Student: The target is a MazG-like family protein from Clostridiaceae: MFSSDELNILDNIKLIENYKAFLLSSVADLFTSMAKGNKSSTDEIIDELSEIIILSYMLGRRLGISFSEIDDKIVKKLKLGLLKEETDTQYQDCAKLISYIKEGREV

The starting nanobody, numbered sequentially along its chain, is: QVQLVESGGGLVQPGGSLRLSCAASRSLEAFAELGWYRQAPGKERESVASHLLLGKTYYADSVKGRFTISRDNAKNTVYLQMNSLKPEDTAVYYCTTRKPLRTTLSWGQGTQVTVSS

Structure prediction before any mutation:
């Protein structure tokens, strides 16, 4: 016999487990699509990448982490990438992504 | 892509029972929805039963109380237990899945169920 609060807690735990399984499956699907390497895979790769991003935010939210906390950490990590200068390509990708986030997120 | 293979259809008398099975080519936990549709001759496909997130289930009114959807994650198999079958249940039954955050269904080849005396 469960109270309303106990049912909500159980639903949250089950949803976290669902998101974990969905995220793992989306990564596997992405790698499978990449291994195929044909033109129809571009749209599928975009679907899978977007699902991975969305599920990461949704899982975070179930864990009590706000979307903005994730975004703030993303930007901080990208700025560290600029300082580490591991390769020229990685530096350029970090710089482009930071610029995209700032333009696309409205300032 | 997921491949779905249904089995367990056949000819049965009114009042009888059948259990349909659907073998999936990948883990059922990859899907937000597992379901069964049916198509009777000359009619459009209709949803019969679905297994949704958080253990929720859907049943069409015409089958509620007679049909039960279930799953075995270890075998990657979805089941439809059909009891108290009626001639109106005669149709091709299709197993379906839907990935999270998508609207399109994946479909099996279907299995024929015929209920007649």
């Amino acid at each position: 016999m469960f109270s309303s609060d106990e049912l909500n807690i159980l639903d949250n735990i089950k949803l976290i487990e669902n998101y974990k399984a969905f995220l793992l499956s989306s990564v596997a699907d992405l790698f499978t699509s990449m291994a195929k390497g044909n033109k129809s895979s571009t749209d599928e790769i975009i679907d899978e990448l977007s699902e991975i991003i969305i599920l990461s935010y949704m899982l975070g939210r179930r864990l009590g982490i706000s979307f903005s906390e994730i975004d703030d950490k993303i930007v901080k990590k990208l700025k560290l990438g600029l300082l580490k200068e591991e390769t020229d390509t990685q530096y350029q990708d970090c710089a482009k992504l930071i610029s995209y986030i700032k333009e696309g997120r409205e300032v | 892509q997921v491949q779905l293979v249904e089995s367990g259809g056949g000819l049965v008398q009114p009042g009888g029972s059948l259990r349909l099975s659907c073998a999936a080519s990948r883990s059922l936990e990859a899907f937000a929805e597992l379901g069964w549709y049916r198509q009777a001759p000359g009619k459009e496909r209709e949803s019969v039963a679905s297994h949704l997130l958080l253990g929720k289930t859907y049943y069409a009114d015409s089958v509620k109380g007679r049909f039960t959807i279930s799953r075995d994650n270890a075998k990657n198999t979805v089941y439809l237990q059909m009891n108290s079958l009626k001639p109106e249940d005669t149709a091709v039954y299709y197993c379906t899945t839907r990935k999270p955050l998508r609207t399109t269904l994946s479909w099996g080849q279907g299995t024929q169920v015929t209920v007649s005396s």

All structures and binding effects here are computed predictions, not experimental measurements.

What does Phe31Asn in the binder's CDR1 do?

Tutor: This variant is predicted to bind much more weakly than the starting design. Phe31 only grazes target Phe22, yet with asparagine the nanobody cannot be placed reliably. So slight a contact does not explain the loss; perhaps the ring supports the loop's shape.

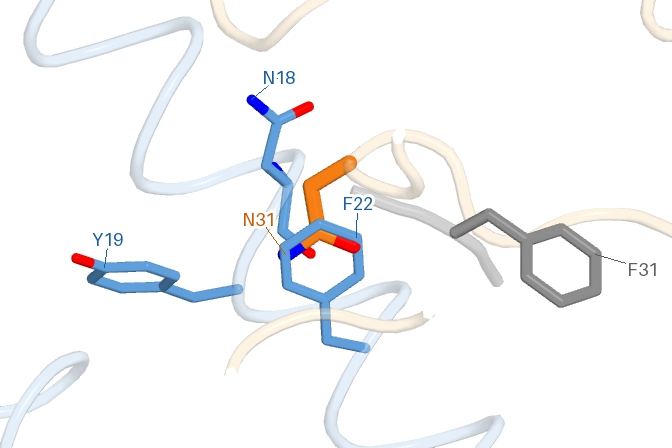
Phe31Asn is overlaid on the earlier pose, with the old side chain gray, the new one orange, and target Asn18, Tyr19 and Phe22 blue. Throughout, dashed lines are the polar contacts of just the one model drawn; some don't hold up in repeat predictions, and the text doesn't count them.

Student: What about Leu54Lys in CDR2?

Tutor: It is expected to hurt badly. Leu54 rests against target Asp11 and Leu15, while the lysine variant has no dependable binding mode. Although lysine could in principle pair with Asp11, its charge may be unwelcome near target Leu15 and Lys14.

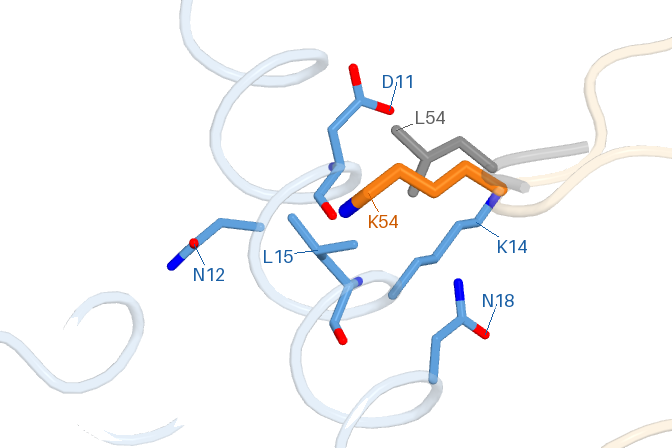
Leu54Lys is overlaid on the earlier pose beside target Asp11, Asn12, Lys14, Leu15 and Asn18.

Student: And Leu54Tyr at the same position?

Tutor: The modelled interface deteriorates sharply. Leucine's packing against target Asp11 and Leu15 gives way to an uncertain placement, possibly because the ring is too bulky. The starting design remains the running best.

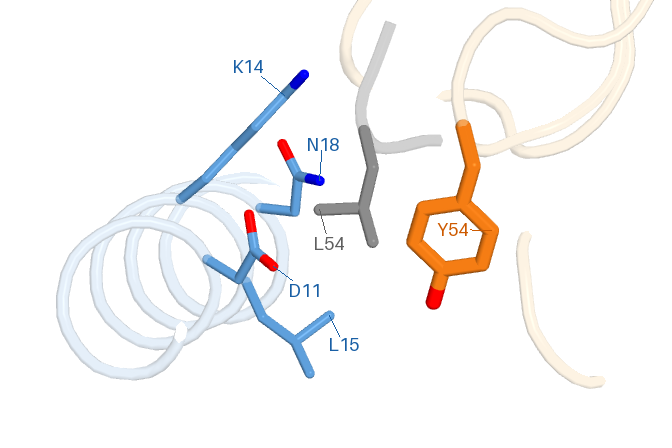
Leu54Tyr is shown with target Asp11, Lys14, Leu15 and Asn18.

Student: How does Gly55Asp, next along CDR2, fare?

Tutor: It is predicted to bind more tightly and becomes the running best. Glycine makes no lasting target contact, whereas aspartate forms a salt bridge with target Lys14. Elsewhere, binder Lys99 loses its bridge to target Glu44, but the new charge pair appears to outweigh that.

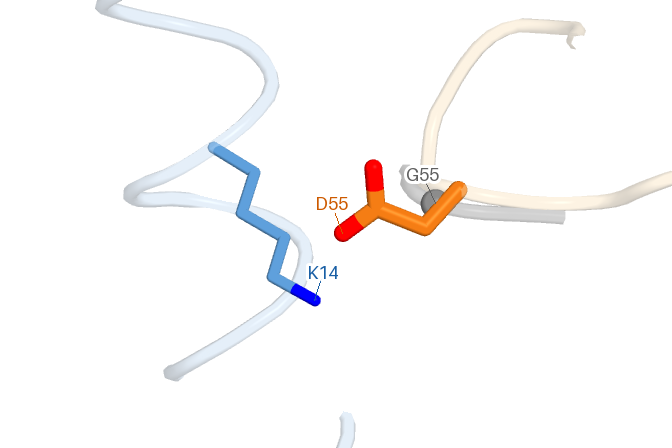
Gly55Asp is shown with target Lys14.

Student: With Asp55 carried forward, what does Glu29Phe in CDR1 do?

Tutor: It is expected to reduce affinity greatly. Binder Glu29 only brushes target Ala21 and Phe22, and with phenylalanine no convincing complex emerges. Those light contacts leave the cause unclear, but nearby nonpolar residues evidently do not guarantee a home for a ring.

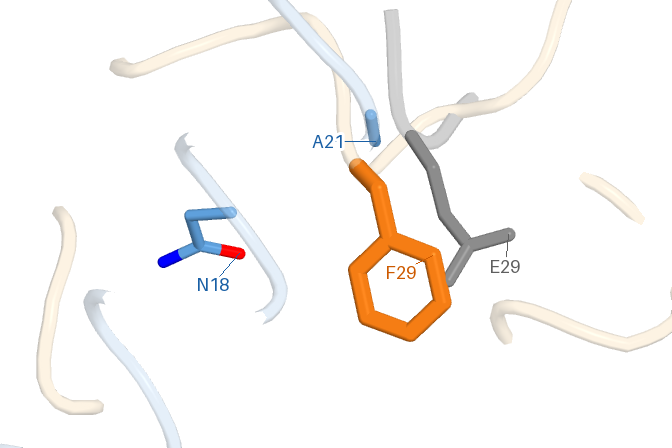
Glu29Phe is shown with target Asn18 and Ala21.

Student: What happens with Arg102Tyr in CDR3?

Tutor: Predicted binding is weaker than for the running best. Arg102 forms salt bridges with target Glu44 and Glu51 and lies against Asp47, while tyrosine only skims Asp47 and Glu51. Binder Leu54 also loses contact with target Lys14. A neutral ring seems a poor substitute for positive charge at this acidic patch.

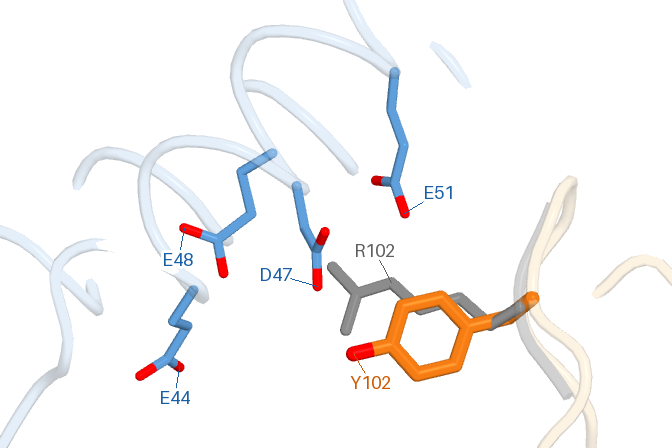
Arg102Tyr is shown with target Glu44, Asp47, Glu48 and Glu51.

Student: What about Leu54Val in CDR2?

Tutor: The modelled interface improves, so Val54 joins Asp55 in the running best. Valine keeps leucine's contacts with target Asp11, Lys14 and Leu15 and adds a backbone hydrogen bond to target Asn18. A shorter nonpolar side chain may let the loop settle closer, which would also fit the losses with the longer lysine and tyrosine.

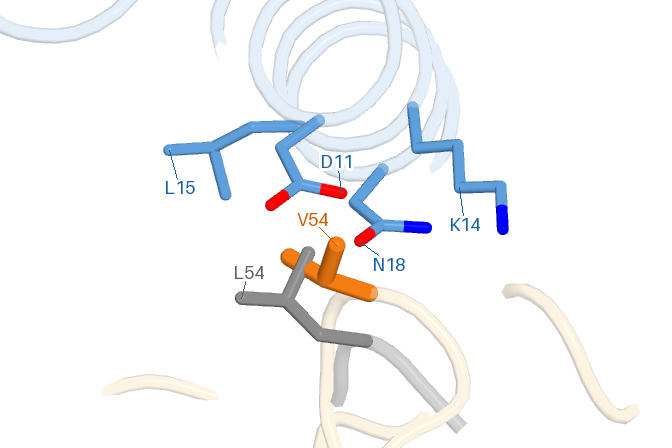
Leu54Val is shown with target Asp11, Lys14, Leu15 and Asn18.

Student: And Asp55Gln beside it?

Tutor: This variant is predicted to bind far more weakly. Asp55 pairs with target Lys14, and with glutamine the nanobody's position becomes uncertain. Glutamine can make hydrogen bonds but is neutral and longer, supporting the idea that aspartate's charge matters here.

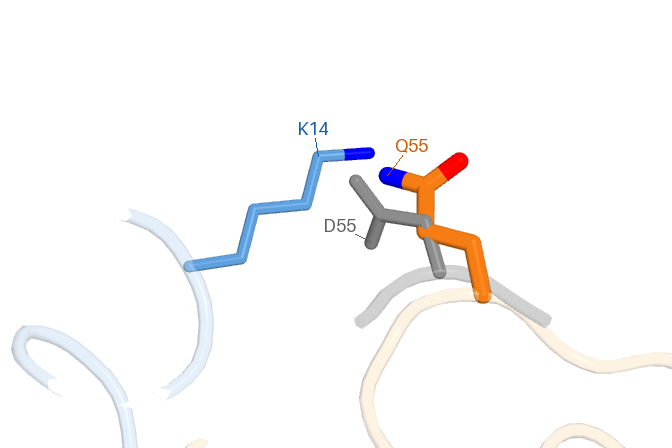
Asp55Gln is shown with target Lys14.

Student: What does Lys99Tyr in CDR3 do?

Tutor: A large drop in affinity is expected. Lys99 makes a salt bridge with target Asp29, which tyrosine cannot reproduce, and the variant finds no reliable fit. That charge pair may be an important anchor for the loop.

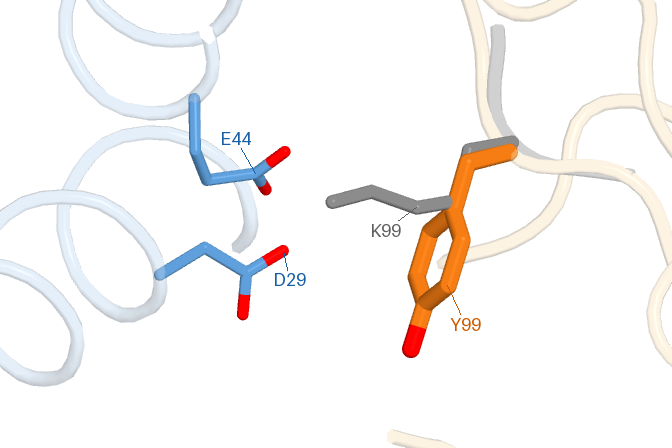
Lys99Tyr is overlaid on the earlier pose beside target Asp29 and Glu44.

Student: How about Leu53Phe in CDR2?

Tutor: The modelled interface deteriorates severely. Leu53 nestles against target Asn18 and Phe22, but the phenylalanine variant cannot be positioned with confidence. Both side chains are hydrophobic, so the ring's size or shape is the likelier problem.

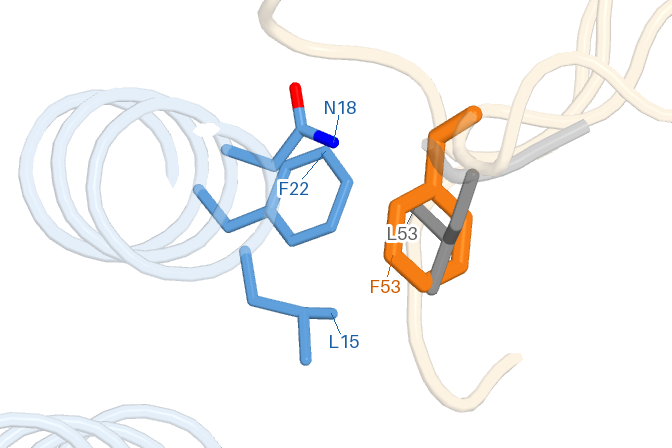
Leu53Phe is shown with target Leu15, Asn18 and Phe22.

Student: And Leu101Phe in CDR3?

Tutor: This edit is expected to enhance affinity. Leucine contacts target Glu51 and Ile54, whereas phenylalanine lies against Ile54 and Leu55. The ring seems to reach a more hydrophobic surface that suits it. The running best now carries Val54, Asp55 and Phe101.

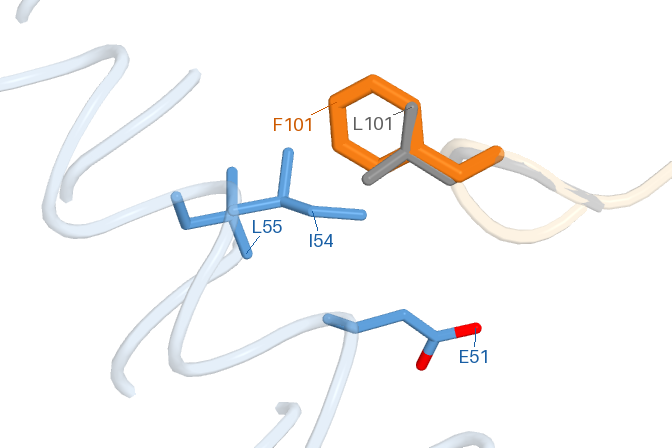
Leu101Phe is shown with target Glu51, Ile54 and Leu55.

Student: What comes of Phe31Leu in CDR1?

Tutor: It is predicted to bind more weakly. Leucine grazes target Phe22 just as phenylalanine does, but other contacts shift. Binder Ala30 gains contact with target Ala21, while binder Ala32 leaves target Phe22. Binder Val54 loses both its packing against target Lys14 and its backbone hydrogen bond to Asn18. Together with the asparagine variant, this suggests that Phe31 helps position the surrounding loops.

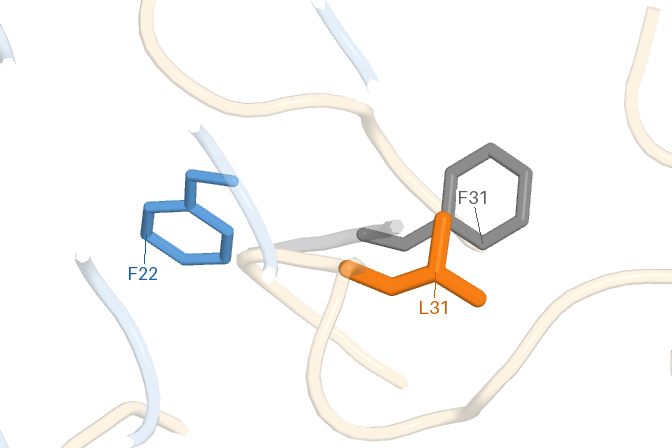
Phe31Leu is shown with target Phe22.

Student: What about Pro100Leu in CDR3?

Tutor: It is expected to hurt. Both residues sit against target Phe22, and binder Phe101 even gains contact with target Met58, so the contacts do not explain the result. Proline's restricted backbone may hold CDR3 in a useful shape.

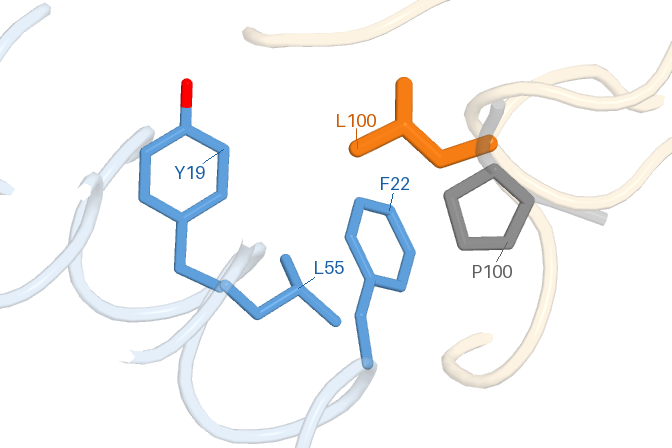
Pro100Leu is shown with target Tyr19, Phe22 and Leu55.

Student: How does Arg102Leu in the same loop compare?

Tutor: The modelled interface deteriorates. Arginine's salt bridges to target Glu44 and Glu51 disappear, and leucine makes no persistent contact in their place. A nonpolar side chain presumably has little to offer these carboxylates.

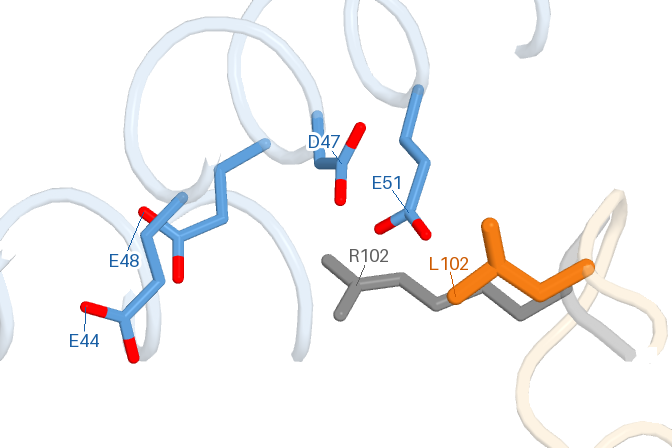
Arg102Leu is shown with target Glu44, Asp47, Glu48 and Glu51.

Student: And Arg102Glu?

Tutor: Reversing the charge is expected to reduce affinity. In place of arginine's bridges, glutamate puts a negative charge near target Asp47 and Glu51, where repulsion is likely. Binder Lys99 gains a bridge to target Glu51, apparently without making up the loss. Tyrosine, leucine and glutamate all point to a preference for positive charge here.

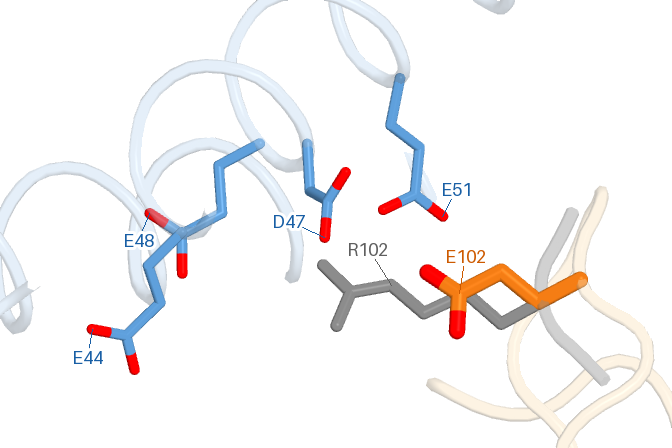
Arg102Glu is shown with target Glu44, Asp47, Glu48 and Glu51.

Student: What does Pro100Thr in CDR3 do?

Tutor: Weaker binding is predicted. Threonine keeps proline's contact with target Phe22, and binder Lys99 gains a salt bridge with target Glu51. As with leucine, the contacts offer no explanation, and lost backbone rigidity is a plausible cause.

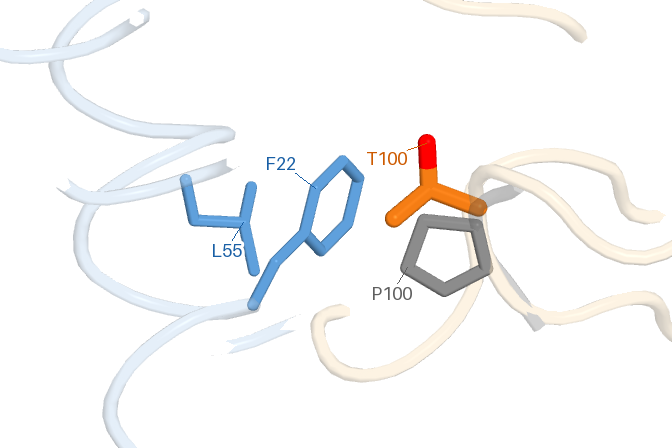
Pro100Thr is shown with target Phe22 and Leu55.

Student: What about Ala32Ser in CDR1?

Tutor: Predicted affinity is about the same, so the running best keeps alanine. Both small side chains rest against target Phe22, and the added hydroxyl seems to be tolerated without benefit.

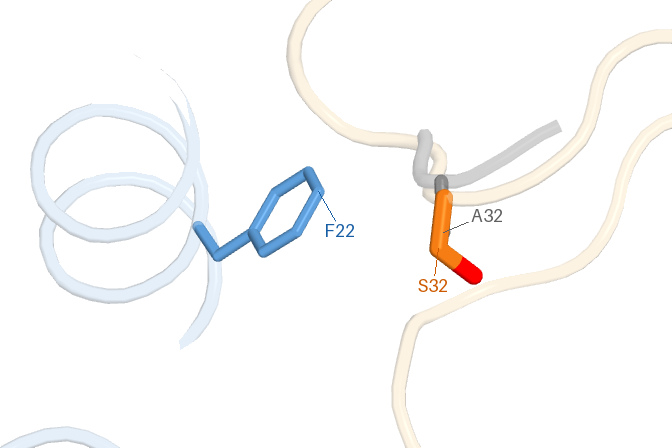
Ala32Ser is shown with target Phe22.

Student: And Leu53Pro in CDR2?

Tutor: It is expected to make little difference, and leucine stays. Leucine's packing against target Asn18 and Phe22 shrinks to a light touch on Asn18 with proline. Given the phenylalanine result, avoiding bulk may matter more here than keeping that packing.

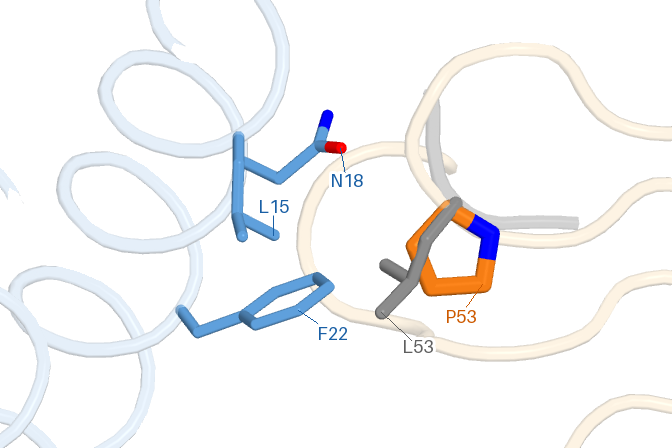
Leu53Pro is shown with target Leu15, Asn18 and Phe22.

Student: Which design is best overall?

Tutor: The one combining Leu54Val, Gly55Asp and Leu101Phe. It is predicted to bind much more tightly than the starting nanobody, though confidence in its modelled interface is moderate.

Its sequence is: QVQLVESGGGLVQPGGSLRLSCAASRSLEAFAELGWYRQAPGKERESVASHLLVDKTYYADSVKGRFTISRDNAKNTVYLQMNSLKPEDTAVYYCTTRKPFRTTLSWGQGTQVTVSS

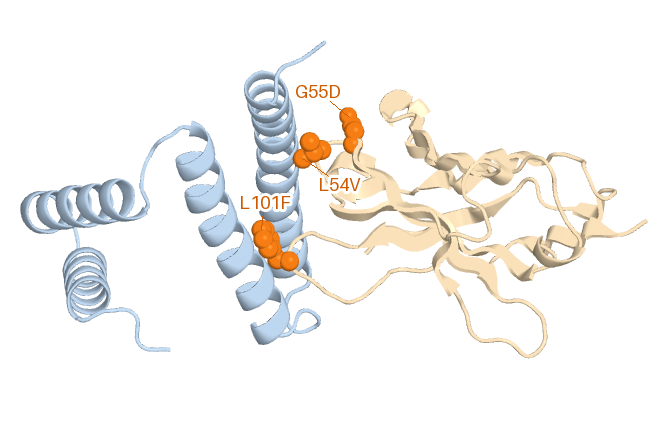
The whole final complex is shown with the target pale blue, the binder pale orange, and the side chains from Leu54Val, Gly55Asp and Leu101Phe as orange spheres.

Student: What does this target want from a binder?

Tutor: The predictions favor well-fitted nonpolar packing on the target's helices, flanked by complementary charges. On the binder, that means a negative Asp55 facing target Lys14, a positive Arg102 facing target Glu44 and Glu51, and a positive Lys99 facing target Asp29. Binder Arg26 also pairs with that aspartate, though no variant tests it.

For packing, they favor a compact valine at binder position 54, against target Asp11, Lys14 and Leu15, with a backbone hydrogen bond to Asn18. At position 101 they favor an aromatic ring against target Ile54 and Leu55. Binder Ala32, Leu53 and Pro100 gather around target Phe22, with serine tolerated at 32 and proline at 53. Pro100 and Phe31 are worth keeping, possibly for loop shape.

The predictions argue against removing the binder's charges at 55, 99 or 102, putting lysine at 54, or adding aromatic bulk at 29, 53 or 54.